Fitting a nanobody to a helical face of a DUF3243 protein

This site posed a problem of mixed chemistry: its largely helical surface set methionines and aromatic rings beside acids, amides and lysine. A binder had to cover the greasy parts without leaving polar groups stripped of water and unpaired. The target was a DUF3243 domain-containing protein from Bacilli, and the binder was a nanobody (VHH).

Target sequence: MGLLQNWEQWTSFLGKQVSDAKESGMPNKMIEKAAVQIGEYLAKNVDPQNEQERVLSDLWSVAEKDEKQAIASCIMKLVQNKPQH

Starting nanobody: QVQLVESGGGLVQPGGSLRLSCVDSRSFNGVTIMNWYRQAPGKERELVAALLINDIEVYADSVKGRFTISRDNAKNTVYLQMRDLKPEDTAVYYCNLRRSSGNPKSPWGQGTQVTVSS

The predicted pose of the binder on its target:
Amino acid sequence: MGLLQNWEQWTSFLGKQVSDAKESGMPNKMIEKAAVQIGEYLAKNVDPQNEQERVLSDLWSVAEKDEKQAIASCIMKLVQNKPQH
Amino acid sequence: QVQLVESGGGLVQPGGSLRLSCVDSRSFNGVTIMNWYRQAPGKERELVAALLINDIEVYADSVKGRFTISRDNAKNTVYLQMRDLKPEDTAVYYCNLRRSSGNPKSPWGQGTQVTVSS
């Protein structure tokens, strides 16, 4: 069962990666650029493994460059400030 | 004893090239981010390039297209290849490695001076 199989595991992993980058002193704009590169890689090479990923994949497929940056920015905020239940 | 040693700096004319090296006494196992920073006189240290998981490369806008970060795990070395150097690139360059264990900040090395002038 891979990291992408479970939305909660995936978002937790991303949250840790964003936190580590911030602790290295990476500005949010650099982190955002990395997130867009990761998104492009996933869109090319990885099929969605759940409904959340399918929705993201569909949005990405129609997004223009500035919209992809906005999606990446929203994901970064989501994984950093995700409420715990 | 953990030490990062930067080298490869020097005096170069505008348009020139340099390759910086950063050697760590420890293996790169567990390193999650490899960073190059620079600090010009009177300015704050800024991140210029980073190598993330899966070798994803991220650059500051001021150096994108001119600098390339890379690594050689066999030599425990991180490189910064600098091309088309400009006077604005004049600074002391530092590397720093972040490890997955969340340990306290690694000590900074002495850095390597890059001077770009005609």

All structures were modeled, and every statement about binding is a prediction from those models, with nothing measured. Numbering runs sequentially along each chain and follows no antibody scheme. Each design was made from, and compared with, the best nanobody so far, called the reference. At first this was the starting sequence, which had no reliable placement on the target.

The first design put asparagine in place of Ile33 in CDR1 and leucine in place of Ile56 in CDR2, and was expected to reduce affinity. It could not be placed reliably either. One replacement added polarity and the other moved a branch point, but their effects could not be separated.

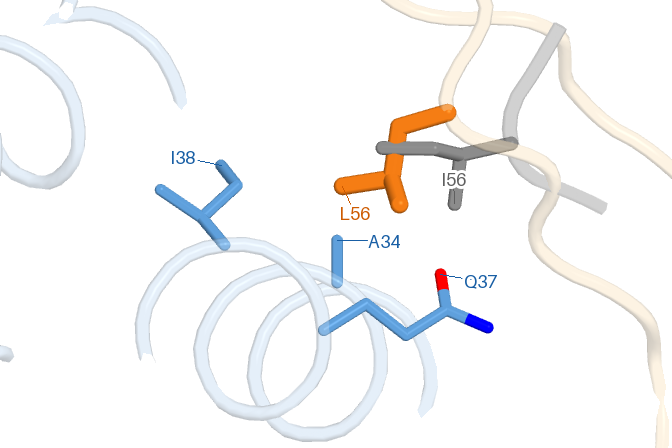
Leucine in place of Ile56, with the old side chain gray, the new one orange and target Ala34, Gln37 and Ile38 blue. Throughout, dashed lines are the polar contacts of just the one model drawn; a bond that most other predictions lack is treated as absent in the text.

Alanine in place of Ile33 with glycine in place of Asn35, both in CDR1, gave a predicted loss. Both removed side-chain atoms, possibly leaving less surface to offer the target, though there was no dependable pose to confirm it.

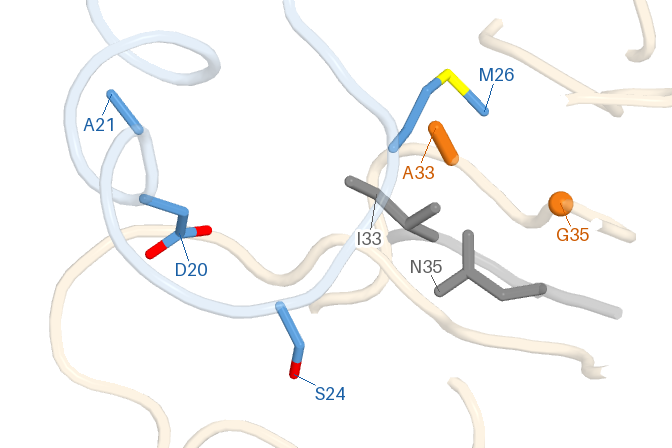
Alanine and glycine in place of Ile33 and Asn35, with target Asp20, Ala21, Ser24 and Met26.

In CDR2, glycine in place of Leu52 and asparagine in place of Tyr59 were expected to reduce affinity. The pair gave up an aliphatic side chain and an aromatic ring, and glycine may also have loosened the loop. The binding geometry remained unresolved.

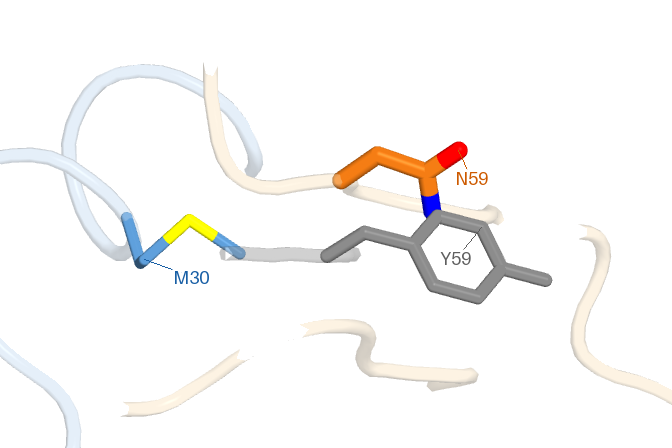
Asparagine in place of Tyr59, with target Met30.

Isoleucine in place of Val58 in CDR2, together with methionine in place of Ser100 in CDR3, brought a predicted loss. Both added nonpolar bulk, yet the nanobody found no settled orientation, so contacts could not explain the result.

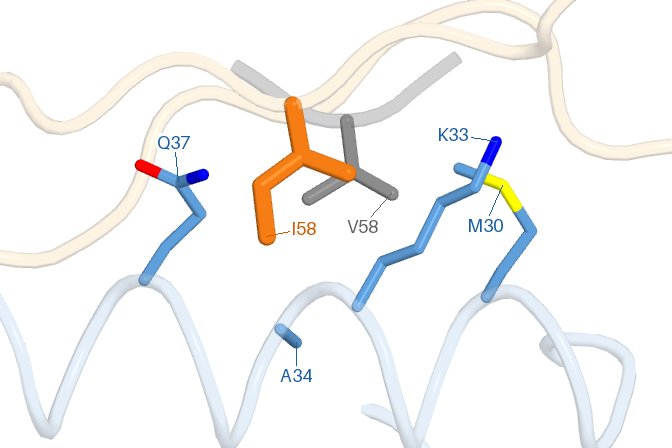
Isoleucine in place of Val58, with target Met30, Lys33, Ala34 and Gln37.

Serine in place of Asn35, made alone, was expected to reduce affinity. Serine can still hydrogen bond, but it is shorter and has fewer bonding groups than an amide. Reach may have mattered at this CDR1 position, although neither version had a trustworthy pose.

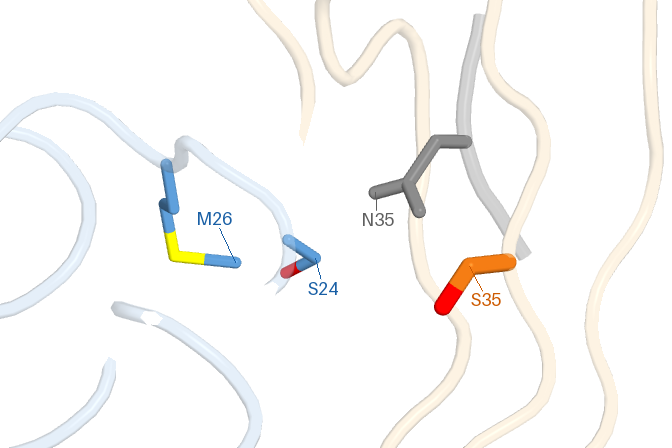
Serine in place of Asn35, with target Ser24 and Met26.

Proline in place of Val58 and methionine in place of Arg98 in CDR3 left predicted affinity about the same. This design did adopt a defined pose, with Pro58 against target Met30 and Ala34, and Met98 against target Asp20 and Ser24. Methionine offered no charge to complement that aspartate, which may have limited the benefit. The starting sequence remained the reference.

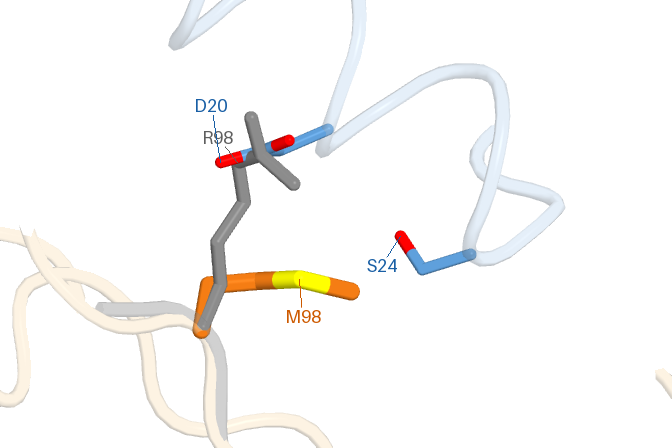
Methionine in place of Arg98, with the old binder laid onto the new pose beside target Asp20 and Ser24.

Threonine in place of Ile56 produced a predicted loss. It kept isoleucine's branching near the backbone but was smaller and carried a hydroxyl. A need for nonpolar surface here was plausible, though no reliable contacts were available to test the idea.

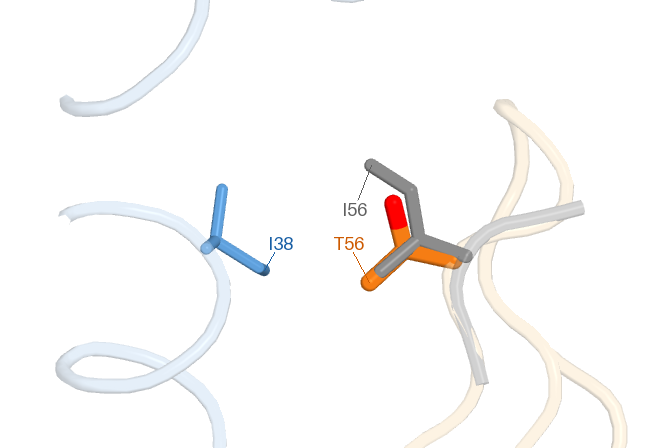
Threonine in place of Ile56, with the old binder laid onto the new pose beside target Ile38.

With proline in place of Ile56, affinity was also expected to fall, and placement stayed uncertain. Proline is largely nonpolar, but it restricts the backbone and projects less far. Taken with threonine, it suggested that isoleucine's size and shape mattered.

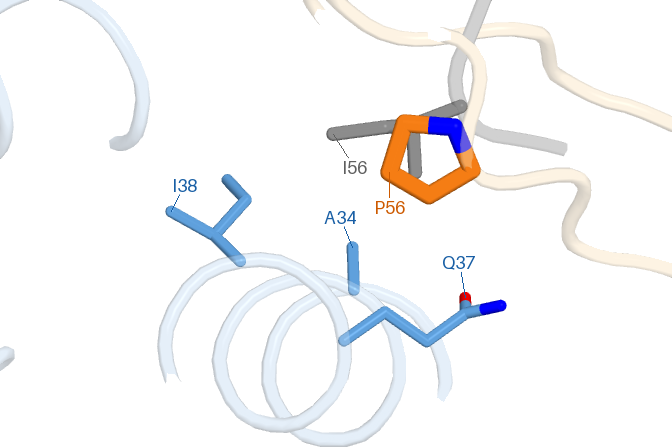
Proline in place of Ile56, with target Ala34, Gln37 and Ile38.

The next design combined threonine in place of Ile33 with leucine in place of Ile56, for a predicted loss. No clear pose emerged. Like the first design, it paired Leu56 with a polar residue at position 33, so either replacement could have been responsible.

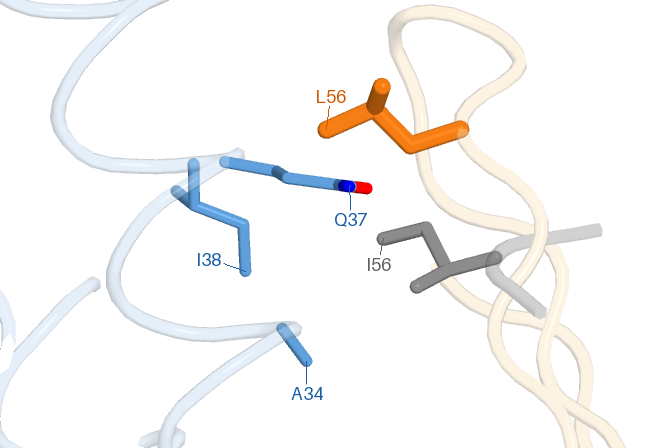
Leucine in place of Ile56, with target Ala34, Gln37 and Ile38.

Glutamate in place of Val58 and glycine in place of Ser100 were expected to reduce affinity. A carboxylate is costly to bury and glycine makes a loop more flexible, but without a credible complex both explanations remained guesses.

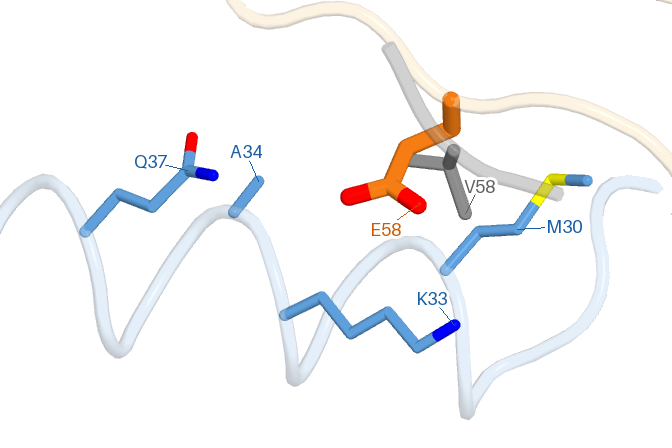
Glutamate in place of Val58, with target Met30, Lys33, Ala34 and Gln37.

Serine in place of Asn35 returned alongside glutamine in place of Ile53 in CDR2, and the result was a predicted loss. The interface was undefined. Since the serine had already been unfavorable alone, this said little about the glutamine.

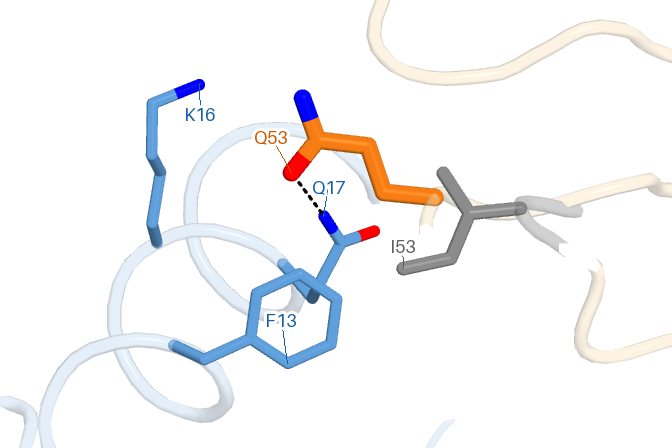
Glutamine in place of Ile53, with target Phe13, Lys16 and Gln17.

Phenylalanine in place of both Asn35 and Leu52 made no appreciable difference to predicted affinity. A defined pose appeared, in which Phe35 lay against target Met26 and Phe52 met target Gln17, Met26 and Ala34. Aromatic rings generally suit methionine's polarizable side chain, but these two could have been individually neutral or could have offset each other. The pair was not carried forward.

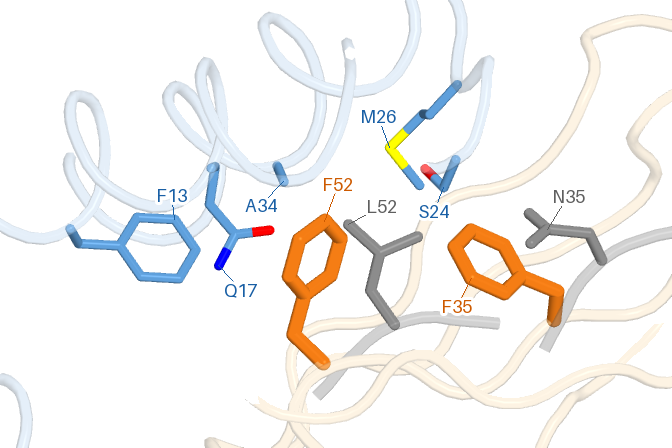
Phenylalanines in place of Asn35 and Leu52, with target Phe13, Gln17, Ser24, Met26 and Ala34.

Arginine in place of Tyr59 left expected affinity essentially unchanged. Trading a ring for a flexible cation hinted that this CDR2 position was tolerant, though two uncertain poses made weak evidence. The reference kept its tyrosine.

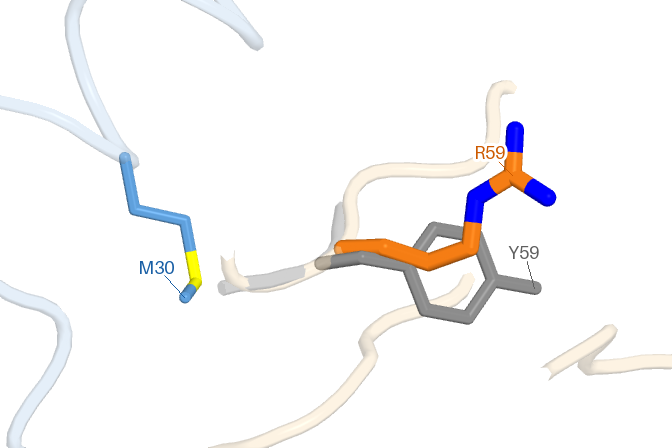
Arginine in place of Tyr59, with target Met30.

Lysine in place of Asn35 came out as a predicted loss, with no dependable contacts to explain it. Both a shorter polar residue and a longer charged one had now fared worse alone, suggesting that the compact, neutral amide suited this position.

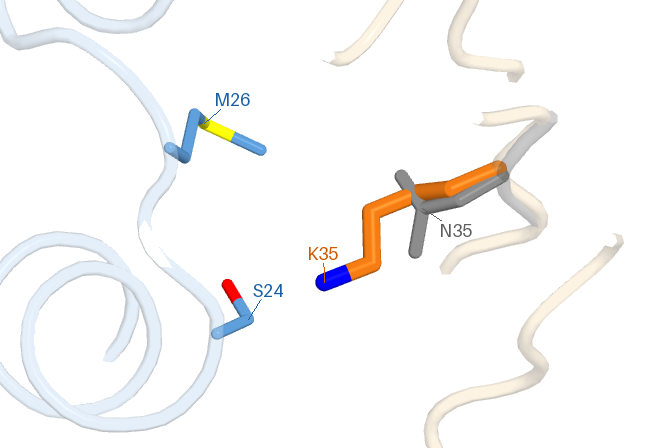
Lysine in place of Asn35, with the old binder laid onto the new pose beside target Ser24 and Met26.

Proline in place of Glu57 in CDR2 and lysine in place of Arg98 in CDR3 were expected to enhance affinity. Where the reference had lacked a settled pose, Lys98 now rested against target Asp20 and Glu23 and formed a salt bridge with the latter. Pro57 only grazed target Gln37. Lysine may have fitted the acidic patch better than the equally charged arginine, while proline may have stiffened CDR2 or helped by removing a negative charge. Neither was tested alone, and both passed into the new reference.

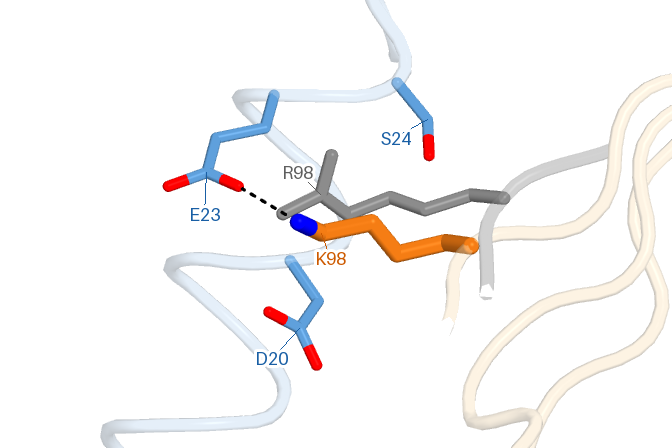
Lysine in place of Arg98, with target Asp20, Glu23 and Ser24.

On that background, isoleucine in place of Thr32 in CDR1 and phenylalanine in place of Tyr59 gave a predicted loss. In the reference, Thr32 had hydrogen bonded to target Asp20, while Tyr59 had just brushed target Met30. With both hydroxyls gone, the pose became uncertain. Losing the bond to the aspartate seemed the likelier cause, but the pairing left that unproven.

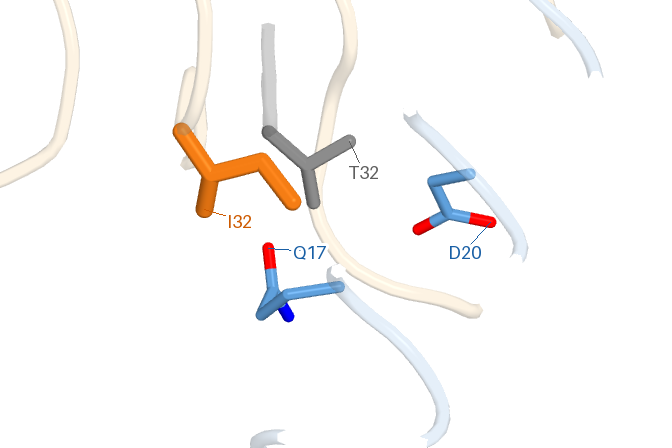
Isoleucine in place of Thr32, with target Gln17 and Asp20.

Glutamine in place of Leu52 was expected to reduce affinity sharply. Leucine had made only glancing contact with target Met26 and Ala34, yet with glutamine the nanobody could no longer be placed reliably. An amide facing those nonpolar groups would probably have shed water without gaining hydrogen bonds. Light contact evidently did not mean that any residue would do.

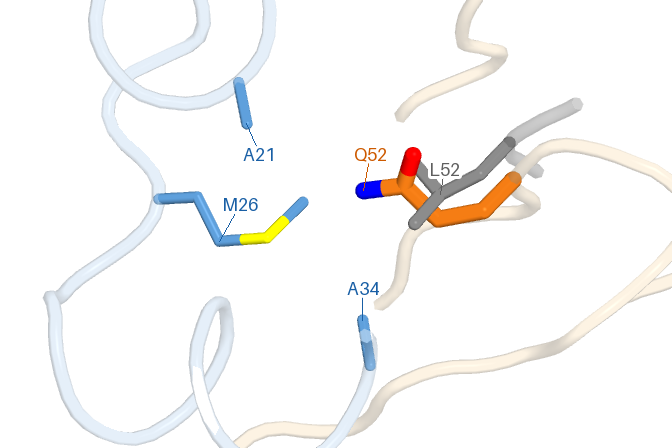
Glutamine in place of Leu52, with target Ala21, Met26 and Ala34.

Phenylalanine in place of Ile53 yielded a predicted gain. Isoleucine had lain against target Phe13 and Gln17, and the ring kept both contacts while reaching target Trp10 and Ile38. The larger, flat side chain probably covered this aromatic and aliphatic cluster more fully. Phe53 joined Pro57 and Lys98 in the reference.

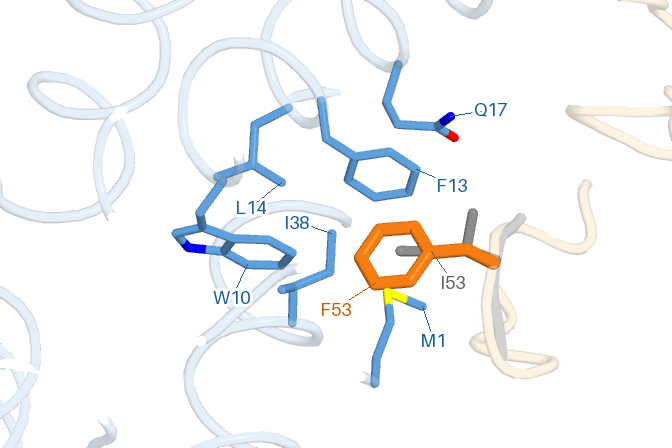
Phenylalanine in place of Ile53, with target Met1, Trp10, Phe13, Leu14, Gln17 and Ile38.

Serine in place of Thr32 and phenylalanine in place of Leu52 were together expected to enhance affinity. Ser32 kept the hydrogen bond to target Asp20, nestled against that residue and added a bond to target Gln17. Whereas Leu52 had only skimmed target Met26, Ala34 and Ile38, Phe52 packed against target Ala21, Met26 and Ala34. Meanwhile, binder Phe53 lost its packing with target Gln17. A less hindered hydroxyl and a better filled nonpolar patch could each have helped, so the credit stayed with the pair, and both were kept.

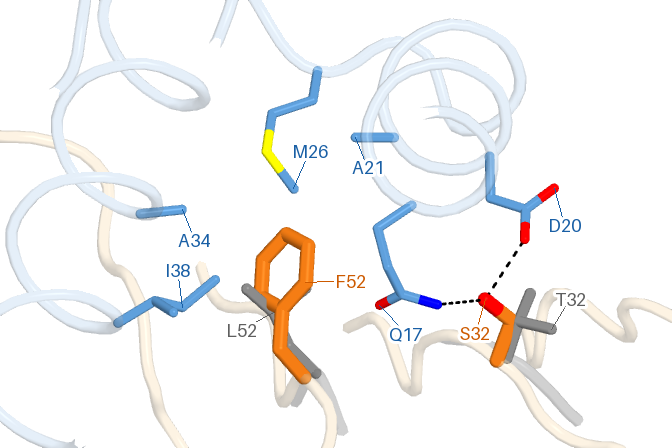
Serine in place of Thr32 and phenylalanine in place of Leu52, with target Gln17, Asp20, Ala21, Met26, Ala34 and Ile38.

That design was the best overall. It carried Ser32, Phe52, Phe53, Pro57 and Lys98, had a confidently modeled interface, and represented a large predicted gain over the start.

Final nanobody: QVQLVESGGGLVQPGGSLRLSCVDSRSFNGVSIMNWYRQAPGKERELVAALFFNDIPVYADSVKGRFTISRDNAKNTVYLQMRDLKPEDTAVYYCNLKRSSGNPKSPWGQGTQVTVSS

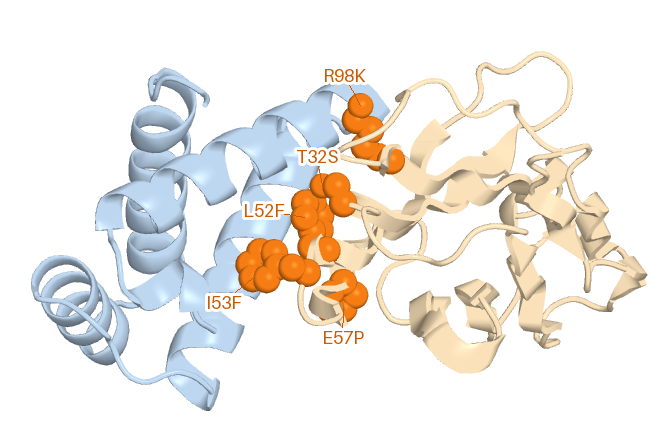
The whole final complex, with the target pale blue, the binder pale orange and side chains that differ from the start as orange spheres.

For this target, the predictions favored a hydrophobic CDR2. Binder Phe52 covered target Ala21, Met26 and Ala34, and binder Phe53 met target Met1, Trp10, Phe13 and Ile38. Original aliphatic residues extended that surface: Ile56 against target Gln37, Ile38 and Tyr41, and Val58 against target Met26, Met30, Lys33 and Ala34. Outside the loop, binder Ile33 lay on target Asp20 and Ala21, and framework Leu47 on target Met26 and Met30.

Around this core, the favored design matched polar groups with partners. It had a small hydroxyl at binder position 32 for target Gln17 and Asp20, an amide at 35 for target Ser24, and another at 54 for target Tyr41. Framework Tyr37 bonded to the backbone of target Ser24. Salt bridges joined binder Lys98, which arrived together with Pro57, to target Glu23, and framework Asp61 to target Lys33.

The clearest thing to avoid, by these predictions, was glutamine at binder position 52, followed by serine or lysine at 35 and threonine or proline at 56. Removing the hydroxyl at 32, making 33 smaller or polar, and putting an acid at 58 also accompanied predicted losses, but only alongside other replacements, so those warnings were less certain.